Mutational analysis of an antibody Fv modelled against 7-cyano-7-deazaguanine reductase

The starting design was an antibody Fv placed against NADPH-dependent 7-cyano-7-deazaguanine reductase from Actinomycetota, with its heavy chain mainly over target loops and its light chain against a helix. All structures and binding effects were computed, and none was tested experimentally.

Target: MDTEPNVDKSATSIVDQHAKLTVLGSTVRESIEHVEVFPAPANVDIVRFTTDELSSMCPVTKQPDLSHVVIEYQPLDWCVESKSLKLYLWNFRDRAVFAEALAAEIAGEIMHSAKPRKVTVTLTQRPRGGIEVQAVASLGG

Starting design: VH: QITLKESGPTLVKPTQTLTLTCTVSGFTDNNYNDNWIRQPPGKALEWLGVIFVRDATEYNAAFMSRLTITKDNSKNQVVLTMNNMDPVDTATYYCARTIRELGVYYFHYWGQGTLVTVSS VL: DIQMTQSPSSLSASVGDRVTITCKASQDIYDDLAWYQQKPGKAPKLLIYDASKLHTGVPDRFSGSGYGTDFTFTISSLQPEDIATYFCQQYFGFPLTFGQGTKLEIK

This is the structural model for those sequences.
């Protein structure tokens, strides 16, 4: 007979689990590499976050990039907690990264941490030299 | 004692609809996601789909058009319905259960499996 | 869909040998990988989750490592009861997918 430890641990409620994640995150203080999640409510089909304030560094010019980003996902079990998402995105302010890679990395994080049916990240950098870059990364679907 | 047990027909004819029932016992609550997984003889496991605690479903696209998973928590039952069966669908069918926790999409609770043969 | 490619497909080894099985994902799956043991006529049994963490009650001669696309499963000293087929499974995204399996036999 297999030991079934998860049955014994199933007494943790969804609310307790969510509160535990937000309260006990020591990485939240120093660096947030992963977003936090909470149980998806019934009948939530699509969640969309939009911000004009994504900062990163251009790998070529070494100058700051400021981007508009839309993160849209279809939750299955989990929703992304919005404060943790802001702290996660803030980590990119000193990262040298192309728009295409940044969009892909954000999509990967949402898929890894929340396991949605689908995630789409649309990242638009301000024009330089008359060219605007928009990168769209999708996972799932 | 924790158990999952698949029940239903072991032989179906091509084009018929398969209905399998997984009866679960020994769990103290309903905070679980319920999966169906099959294994054709001598071949790899194939995940068919899941029904989540909040009743959302996700299906493997290869089977999506003919696959339905439902549950009845009052009876501790999870039901697989698969339409238009074909001989290539001959396999051992397992139900499997995961606790609803962050990042837990691997299976440590499995049923014993039931072999379903599809032939004329 | 994320394909999981296992190698070798079969393996013969002697009791006491170190056994290594690899699993390669068709895309970055981070550490969202589990390993299973399956004996004939039985359901799979979970051994390792999150690429490297031992499930409760699993002997410590079993281990896993890897991140991203390349993963390794090791039995440090093969025992007679370890004869089985071993599978990896990714859970980065849906559909959940399994490797083809590695059949392990005693020489």
């Amino acid at each position: 007979m297999d030991t079934e430890p998860n049955v014994d641990k199933s007494a943790t409620s969804i609310v307790d689990q969510h509160a535990k994640l937000t309260v006990l995150g020591s990485t939240v203080r120093e660096s947030i590499e992963h977003v936090e999640v909470f149980p998806a409510p019934a009948n939530v089909d699509i969640v969309r976050f939009t911000t004009d304030e994504l900062s990163s560094m251009c790998p070529v010019t070494k100058q700051p990039d400021l981007s508009h980003v839309v993160i849209e996902y279809q939750p299955l079990d989990w929703c992304v907690e919005s404060k943790s998402l802001k702290l996660y995105l803030w980590n990119f302010r000193d990262r040298a990264v192309f728009a295409e890679a940044l969009a892909a990395e954000i999509a990967g994080e949402i898929m890894h941490s929340a396991k949605p049916r689908k995630v789409t990240v649309t990242l638009t950098q301000r024009p330089r030299g008359g060219i605007e870059v928009q990168a769209v990364a999708s996972l799932g679907g | 004692q924790i158990t999952l047990k698949e029940s239903g027909p072991t032989l179906v004819k091509p084009t018929q609809t398969l209905t399998l029932t997984c009866t679960v016992s020994g769990f103290t609550d309903n905070n679980y996601n319920d999966n169906w997984i099959r294994q054709p003889p001598g071949k790899a496991l194939e995940w068919l789909g899941v029904i989540f605690v909040r009743d959302a479903t996700e299906y493997n696209a290869a089977f999506m058009s003919r696959l339905t998973i439902t549950k009845d928590n009052s009876k501790n039952q999870v039901v697989l319905t698969m339409n238009n069966m074909d001989p290539v669908d001959t396999a051992t069918y397992y139900c499997a259960r995961t606790i609803r926790e962050l990042g837990v999409y691997y299976f440590h609770y499995w049923g014993q499996g039931t072999l379903v043969t599809v032939s004329s | 869909d994320i394909q999981m490619t296992q190698s070798p497909s079969s393996l013969s080894a002697s009791v006491g040998d170190r056994v290594t099985i690899t699993c390669k994902a068709s895309q970055d799956i981070y550490d969202d990988l589990a390993w299973y043991q399956q004996k004939p006529g039985k359901a799979p049994k979970l051994l390792i989750y999150d690429a490297s963490k031992l499930h409760t009650g699993v002997p410590d001669r079993f281990s896993g490592s890897g991140y991203g696309t390349d993963f390794t499963f090791t039995i440090s000293s093969l025992q007679p009861e370890d004869i089985a087929t071993y599978f990896c499974q990714q859970y980065f995204g849906f559909p959940l997918t399994f490797g083809q399996g590695t059949k392990l036999e005693i020489k």

Residues are numbered sequentially along each chain, not by an antibody convention. Heavy-chain Asn33, Phe52, Arg54 and Arg100 gathered around the target loop bearing Leu76 and Asp77, while heavy-chain Glu58 paired with target Arg117. Light-chain Tyr30 and Phe92 lay on the target helix around His112, and light-chain Asp32 formed a salt bridge with target Lys115. Each variant was compared with its parent, the best design up to that point.

The first variant, light-chain p.Tyr30His/p.Phe92Arg, replaced a tyrosine resting on target Gly108 and His112 and a phenylalanine covering target Met111, His112 and Leu139. When these mutations were introduced, predicted binding became far looser, and the parent was retained. The complex could not be modelled reliably, leaving the new contacts unknown. A charge on this largely nonpolar patch may have been costly, although neither mutation was examined alone.

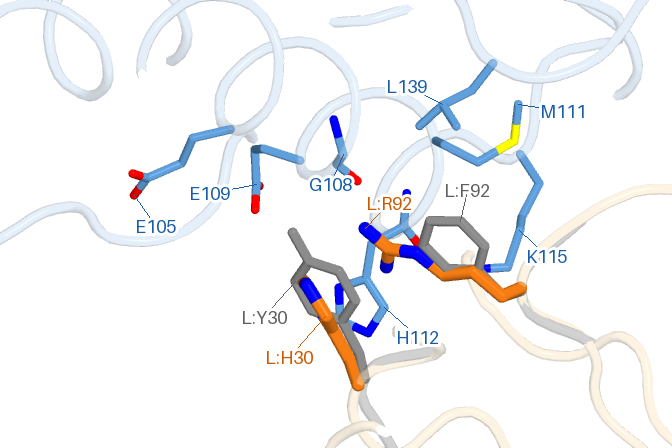
Light-chain p.Tyr30His/p.Phe92Arg superimposed on the parent's pose, with old side chains gray, new ones orange and target residues, including Gly108, Met111, His112 and Leu139, blue. Each close-up shows one of several predicted models, with close polar atoms joined by dashes; the text follows the consensus of the predictions, so the two can differ.

Heavy-chain p.Thr57Gln altered a residue whose backbone hydrogen-bonded to target Arg117. Relative to the parent, predicted binding was essentially unchanged, and the mutation was not kept. The bond survived, as expected of a main-chain interaction, although the Fv shifted and heavy-chain Glu58 lost contact with target Leu76.

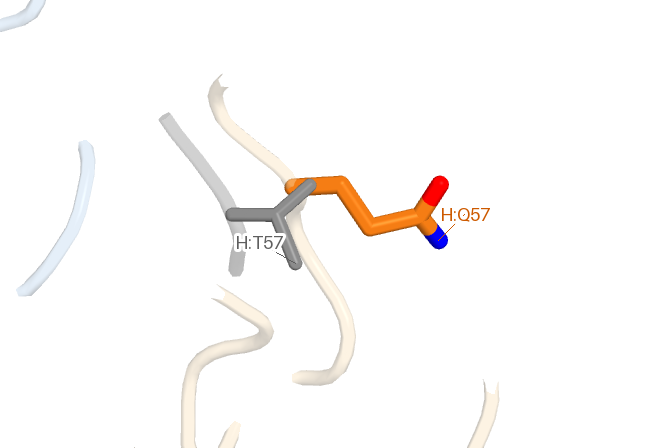
Heavy-chain p.Thr57Gln, with no target residue near enough to be drawn.

With heavy-chain p.Thr57Ser, at the same backbone contact, the Fv was predicted to grip about as well as before, so threonine stayed. Serine also preserved the bond to target Arg117, suggesting that the side chain mattered little here.

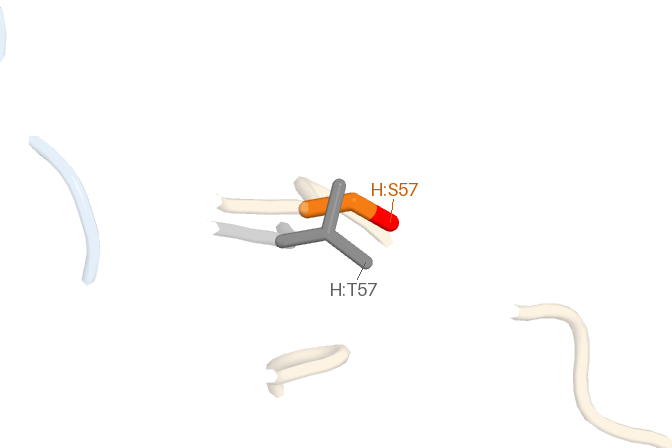
Heavy-chain p.Thr57Ser, with no target residue within drawing range.

Heavy-chain p.Ala56Lys was combined with light-chain p.Gly93Met, at positions that only grazed target Leu76 and Met111, respectively. Computed binding was tighter, and this variant became the parent. The lysine lay along target Leu76 and hydrogen-bonded to the backbone of Val44 and Pro75, while the methionine settled against target Met111 and Leu139. The Fv moved, and heavy-chain Arg54 lost its packing against target Ala40 and its bonds to Pro41 and Pro75. The longer side chains plausibly filled unused space, with an amine suited to backbone carbonyls and a thioether suited to a nonpolar patch, but their contributions could not be separated.

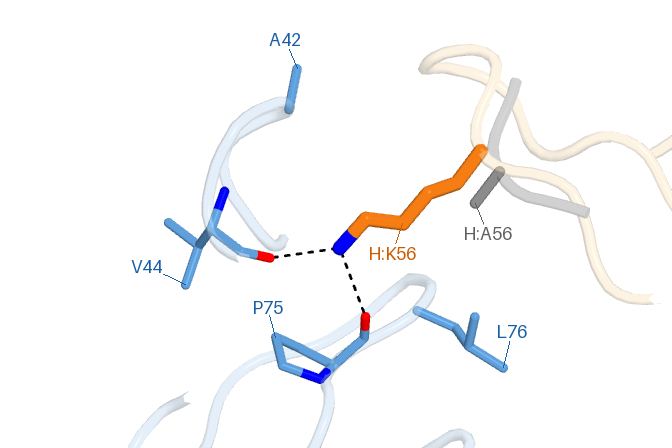
Heavy-chain p.Ala56Lys with target Ala42, Val44, Pro75 and Leu76.

Heavy-chain p.Tyr105Asp removed a ring that leaned on target Lys115. On its introduction, predicted binding held steady, and the parent stood. The aspartate made only glancing contact with that lysine and formed no salt bridge despite its opposite charge. In the shifted complex, light-chain Asp31 gained a hydrogen bond to target His112, perhaps offsetting the lost packing.

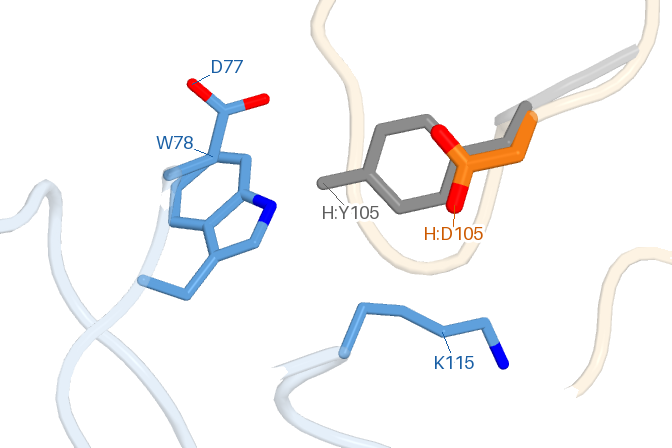
Heavy-chain p.Tyr105Asp with target Asp77, Trp78 and Lys115.

Heavy-chain p.Tyr105Gln/p.His108Gln replaced the same tyrosine together with a histidine that had no persistent target contact in this parent. Modelled binding remained about level, and neither mutation was adopted. Neither glutamine engaged the target consistently, again suggesting that the ring's contact with target Lys115 was dispensable.

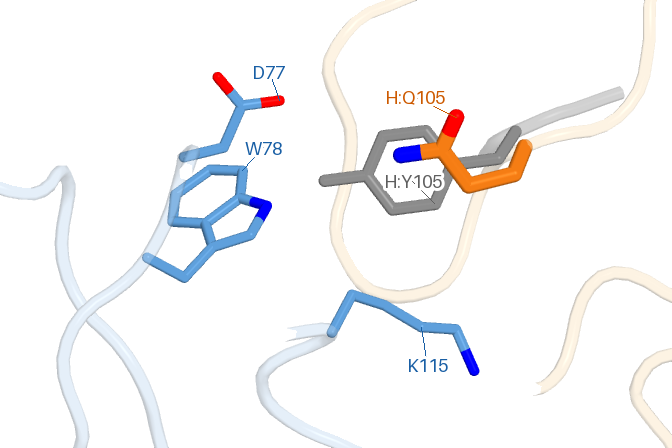
Heavy-chain p.Tyr105Gln with target Asp77, Trp78 and Lys115.

Heavy-chain p.Tyr106Phe, at a position without lasting contact, was paired with light-chain p.Phe92His, at the ring covering target Met111, His112 and Leu139. With both, the Fv was predicted to grip less well, and the variant was set aside. Heavy-chain Phe106 reached target Lys9. Light-chain His92 kept target Met111 and His112 but lost Leu139, and the backbone bond from light-chain Tyr91 to target Lys115 disappeared. A smaller, more polar ring probably covered the patch less well, although the heavy-chain mutation may have contributed.

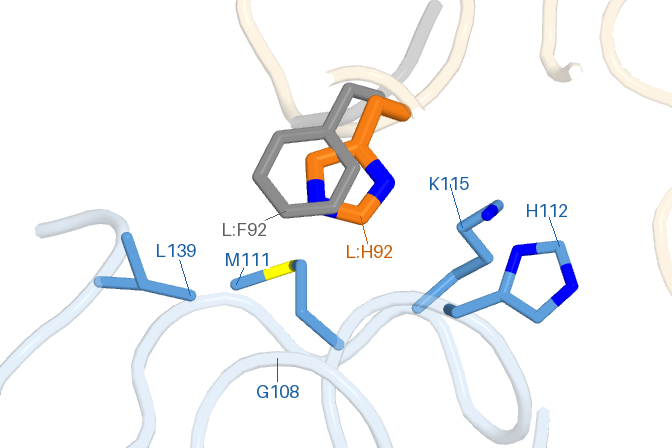
Light-chain p.Phe92His with target Met111, His112, Lys115 and Leu139.

Heavy-chain p.Arg54Asn shortened a side chain that now merely brushed target Pro39, Ala40, Pro41 and Ala42. Binding was computed to be tighter, and the mutation was carried forward in a new parent. The asparagine hydrogen-bonded to the backbone of target Ala40 and Leu76, and both it and heavy-chain Lys56 rested against target Ala42. Heavy-chain Arg100 lost its salt bridge to target Asp77. A compact amide apparently fitted between these target loops better than the loosely engaged arginine.

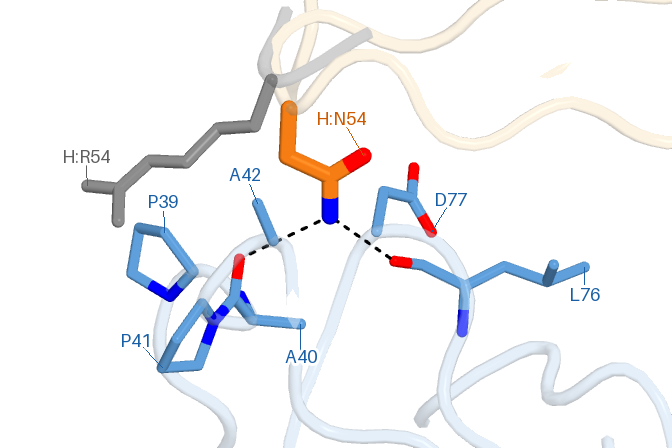
Heavy-chain p.Arg54Asn with target Pro39 to Ala42, Leu76 and Asp77.

In heavy-chain p.Phe52Met/p.Glu58Tyr, the outgoing phenylalanine contacted target Leu76 and Asp77, and the glutamate lay against target Leu76 and Arg117, forming a salt bridge with the latter. Introducing the pair left predicted binding steady, and the parent was kept. Each replacement touched the same residues as its predecessor, but the salt bridge was gone. Surface coverage may therefore have mattered more here than charge pairing.

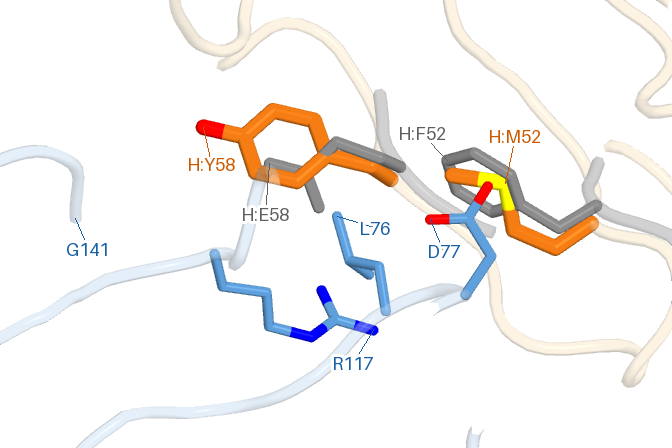
Heavy-chain p.Phe52Met/p.Glu58Tyr with target Leu76, Asp77 and Arg117.

Heavy-chain p.Asn54Lys/p.Leu102Ile changed the asparagine bridging target Ala40 and Leu76 and a leucine touching target Lys20 and Val37. Against the parent, predicted binding was much the same, and the pair was not retained. The lysine touched target Ala42 without the backbone bonds, while the isoleucine met target Val37 and Trp78. As the Fv shifted, heavy-chain Lys56 left target Ala42, and heavy-chain Arg100 exchanged target Trp78 for a salt bridge and hydrogen bond with Asp77. These gains may have compensated for losing the asparagine.

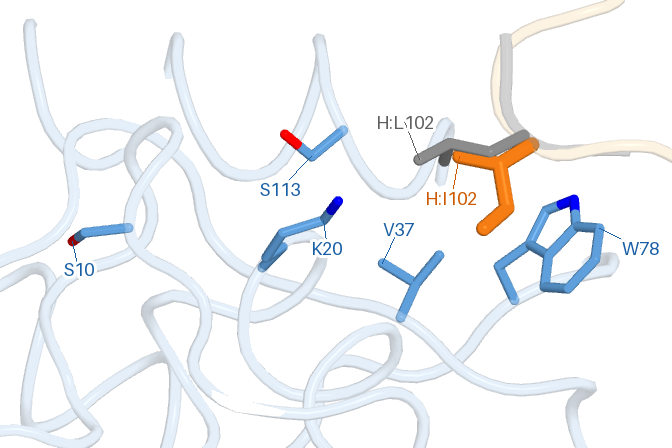
Heavy-chain p.Leu102Ile with target Lys20, Val37 and Trp78.

Light-chain p.Asp50Leu/p.Leu54Trp involved residues with no regular hold on the target. With these mutations, the modelled grip was about the same, and the parent remained. The Fv repositioned and light-chain Leu50 met target Gln17, apparently to little net effect, while the tryptophan found no stable partner.

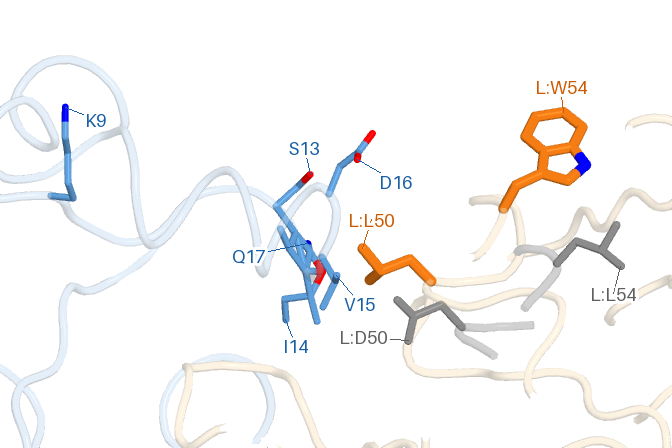
Light-chain p.Asp50Leu/p.Leu54Trp with target Lys9 and Ser13 to Gln17.

Heavy-chain p.Tyr106Lys placed a charge where the tyrosine had made no sustained contact. Computed binding was essentially unaltered, and the mutation was dropped. The lysine was likewise unengaged, and a shift that broke the hydrogen bond between heavy-chain Tyr105 and target Trp78 carried no evident cost.

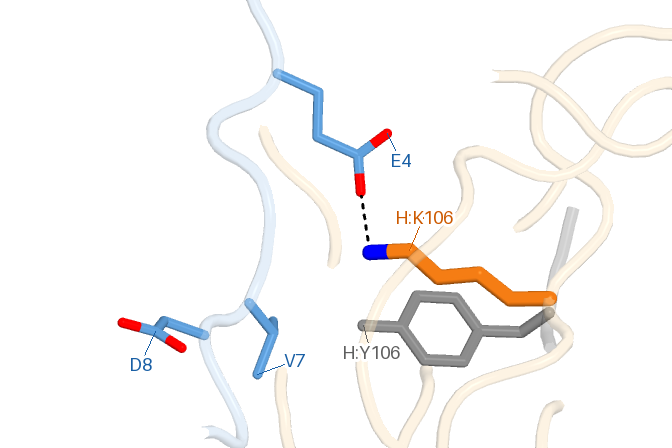
Heavy-chain p.Tyr106Lys with target Glu4, Val7 and Asp8.

Heavy-chain p.Asn54Trp was combined with light-chain p.Asp32Asn. The original asparagine bonded to target Ala40 and Leu76, and the aspartate held target His112 by a hydrogen bond and Lys115 by a salt bridge. Once both were introduced, predicted binding loosened, so the parent was retained. The tryptophan kept target Ala40 and Ala42 but lost the Leu76 bond, and light-chain Asn32 made only a hydrogen bond to target Lys115. The Fv shifted, restoring the salt bridge from heavy-chain Arg100 to target Asp77 but shedding other contacts with target Ala42, Trp78 and Lys115. Added bulk, lost charge or both could have been responsible.

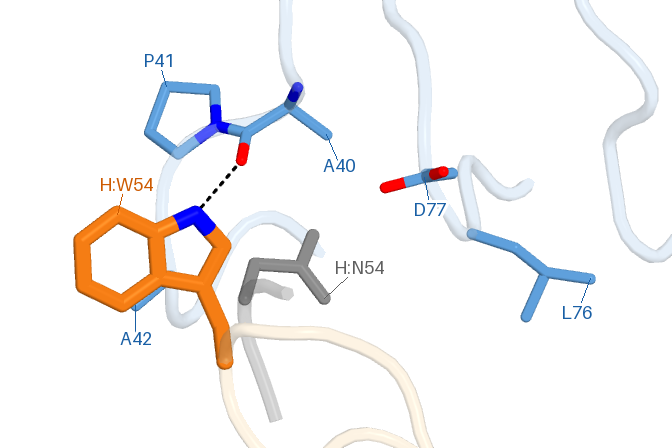
Heavy-chain p.Asn54Trp with target Ala40, Pro41, Ala42, Leu76 and Asp77.

Heavy-chain p.Glu101Tyr/p.Gly103Gln replaced a glutamate that skimmed target Ser10, Gln17 and Trp78 and a glycine without a consistent partner. Predicted binding stayed near that of the parent, which was kept. The tyrosine reached target Val15, and the glutamine lay against target Val37 and Trp78. In the rearranged complex, however, heavy-chain Leu102 left target Val37, and hydrogen bonds to target Trp78 and Lys115 were lost, so gains and losses probably cancelled.

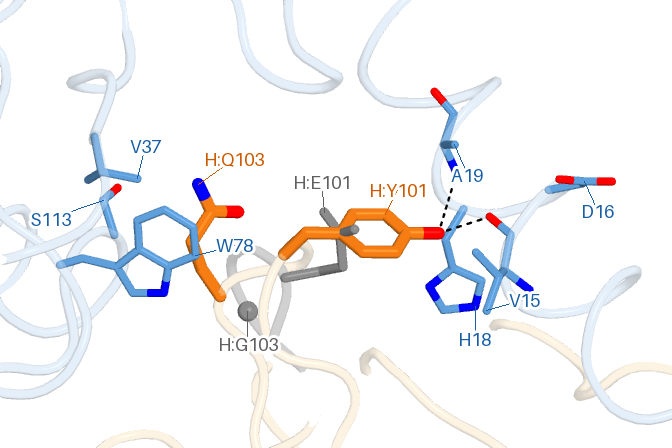
Heavy-chain p.Glu101Tyr/p.Gly103Gln with target Val15, Val37 and Trp78, the parent superimposed on the variant's pose.

Heavy-chain p.Arg100Gly removed a side chain lying against target Pro39 and Trp78. With glycine, the Fv was expected to grip about equally well, and the parent stood. Only a faint contact with target Trp78 remained, implying that the arginine's packing had offered little net benefit.

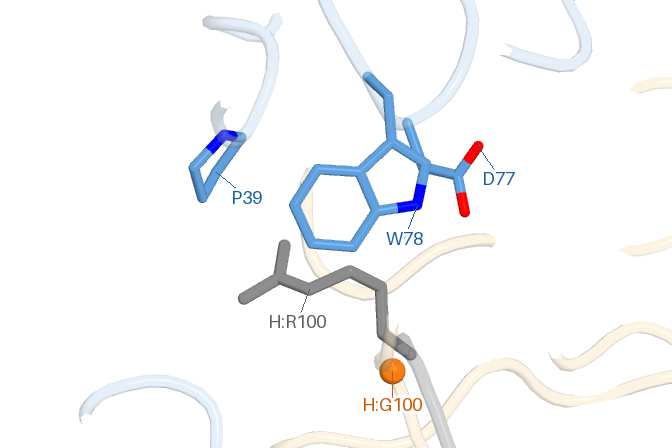
Heavy-chain p.Arg100Gly with target Pro39, Asp77 and Trp78.

Light-chain p.Thr56Leu changed a residue that did not stably engage the target. Computed binding was effectively unaltered, and the mutation was not adopted. The leucine made no lasting contact either, which probably explained its neutrality.

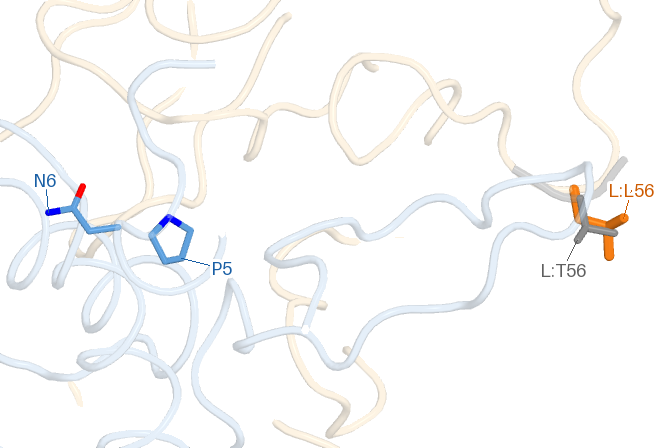
Light-chain p.Thr56Leu with target Pro5 and Asn6.

The best design overall carried heavy-chain p.Arg54Asn/p.Ala56Lys and light-chain p.Gly93Met. Its predicted binding ranked far above that of the starting design, and its interface was modelled with confidence.

Final design: VH: QITLKESGPTLVKPTQTLTLTCTVSGFTDNNYNDNWIRQPPGKALEWLGVIFVNDKTEYNAAFMSRLTITKDNSKNQVVLTMNNMDPVDTATYYCARTIRELGVYYFHYWGQGTLVTVSS VL: DIQMTQSPSSLSASVGDRVTITCKASQDIYDDLAWYQQKPGKAPKLLIYDASKLHTGVPDRFSGSGYGTDFTFTISSLQPEDIATYFCQQYFMFPLTFGQGTKLEIK

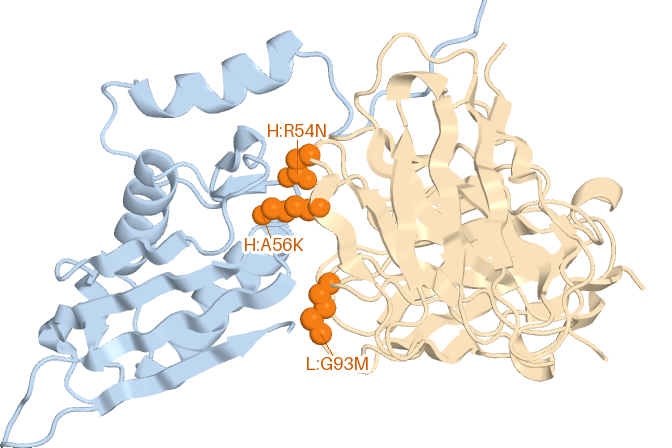
The whole final complex, with the target pale blue, the Fv pale orange and side chains differing from the starting design as orange spheres.

Taken together, the predictions favored a binder that held both the target loops around Ala40 and Leu76 and the target helix around Met111. At the loops, they favored side chains able to hydrogen-bond to exposed backbone: a compact amide at heavy-chain position 54, the only improvement isolated by a single mutation, and a long donor at heavy-chain position 56. Heavy-chain positions 52 and 58 covered target Leu76, Asp77 and Arg117 and jointly accepted other sizeable side chains. Heavy-chain Asn33 and light-chain Phe94 also contacted this region but were never varied.

At the helix, the favored arrangement comprised aromatic rings at light-chain positions 30 and 92, methionine at light-chain position 93, and an acid at light-chain position 32 facing target Lys115. The predictions argued against polar or charged replacements for those rings, neutralizing that acid, or placing tryptophan at heavy-chain position 54, although each warning rested on paired mutations. Changes in the heavy-chain third and light-chain second complementarity-determining loops brought no predicted gain, even when they added contacts.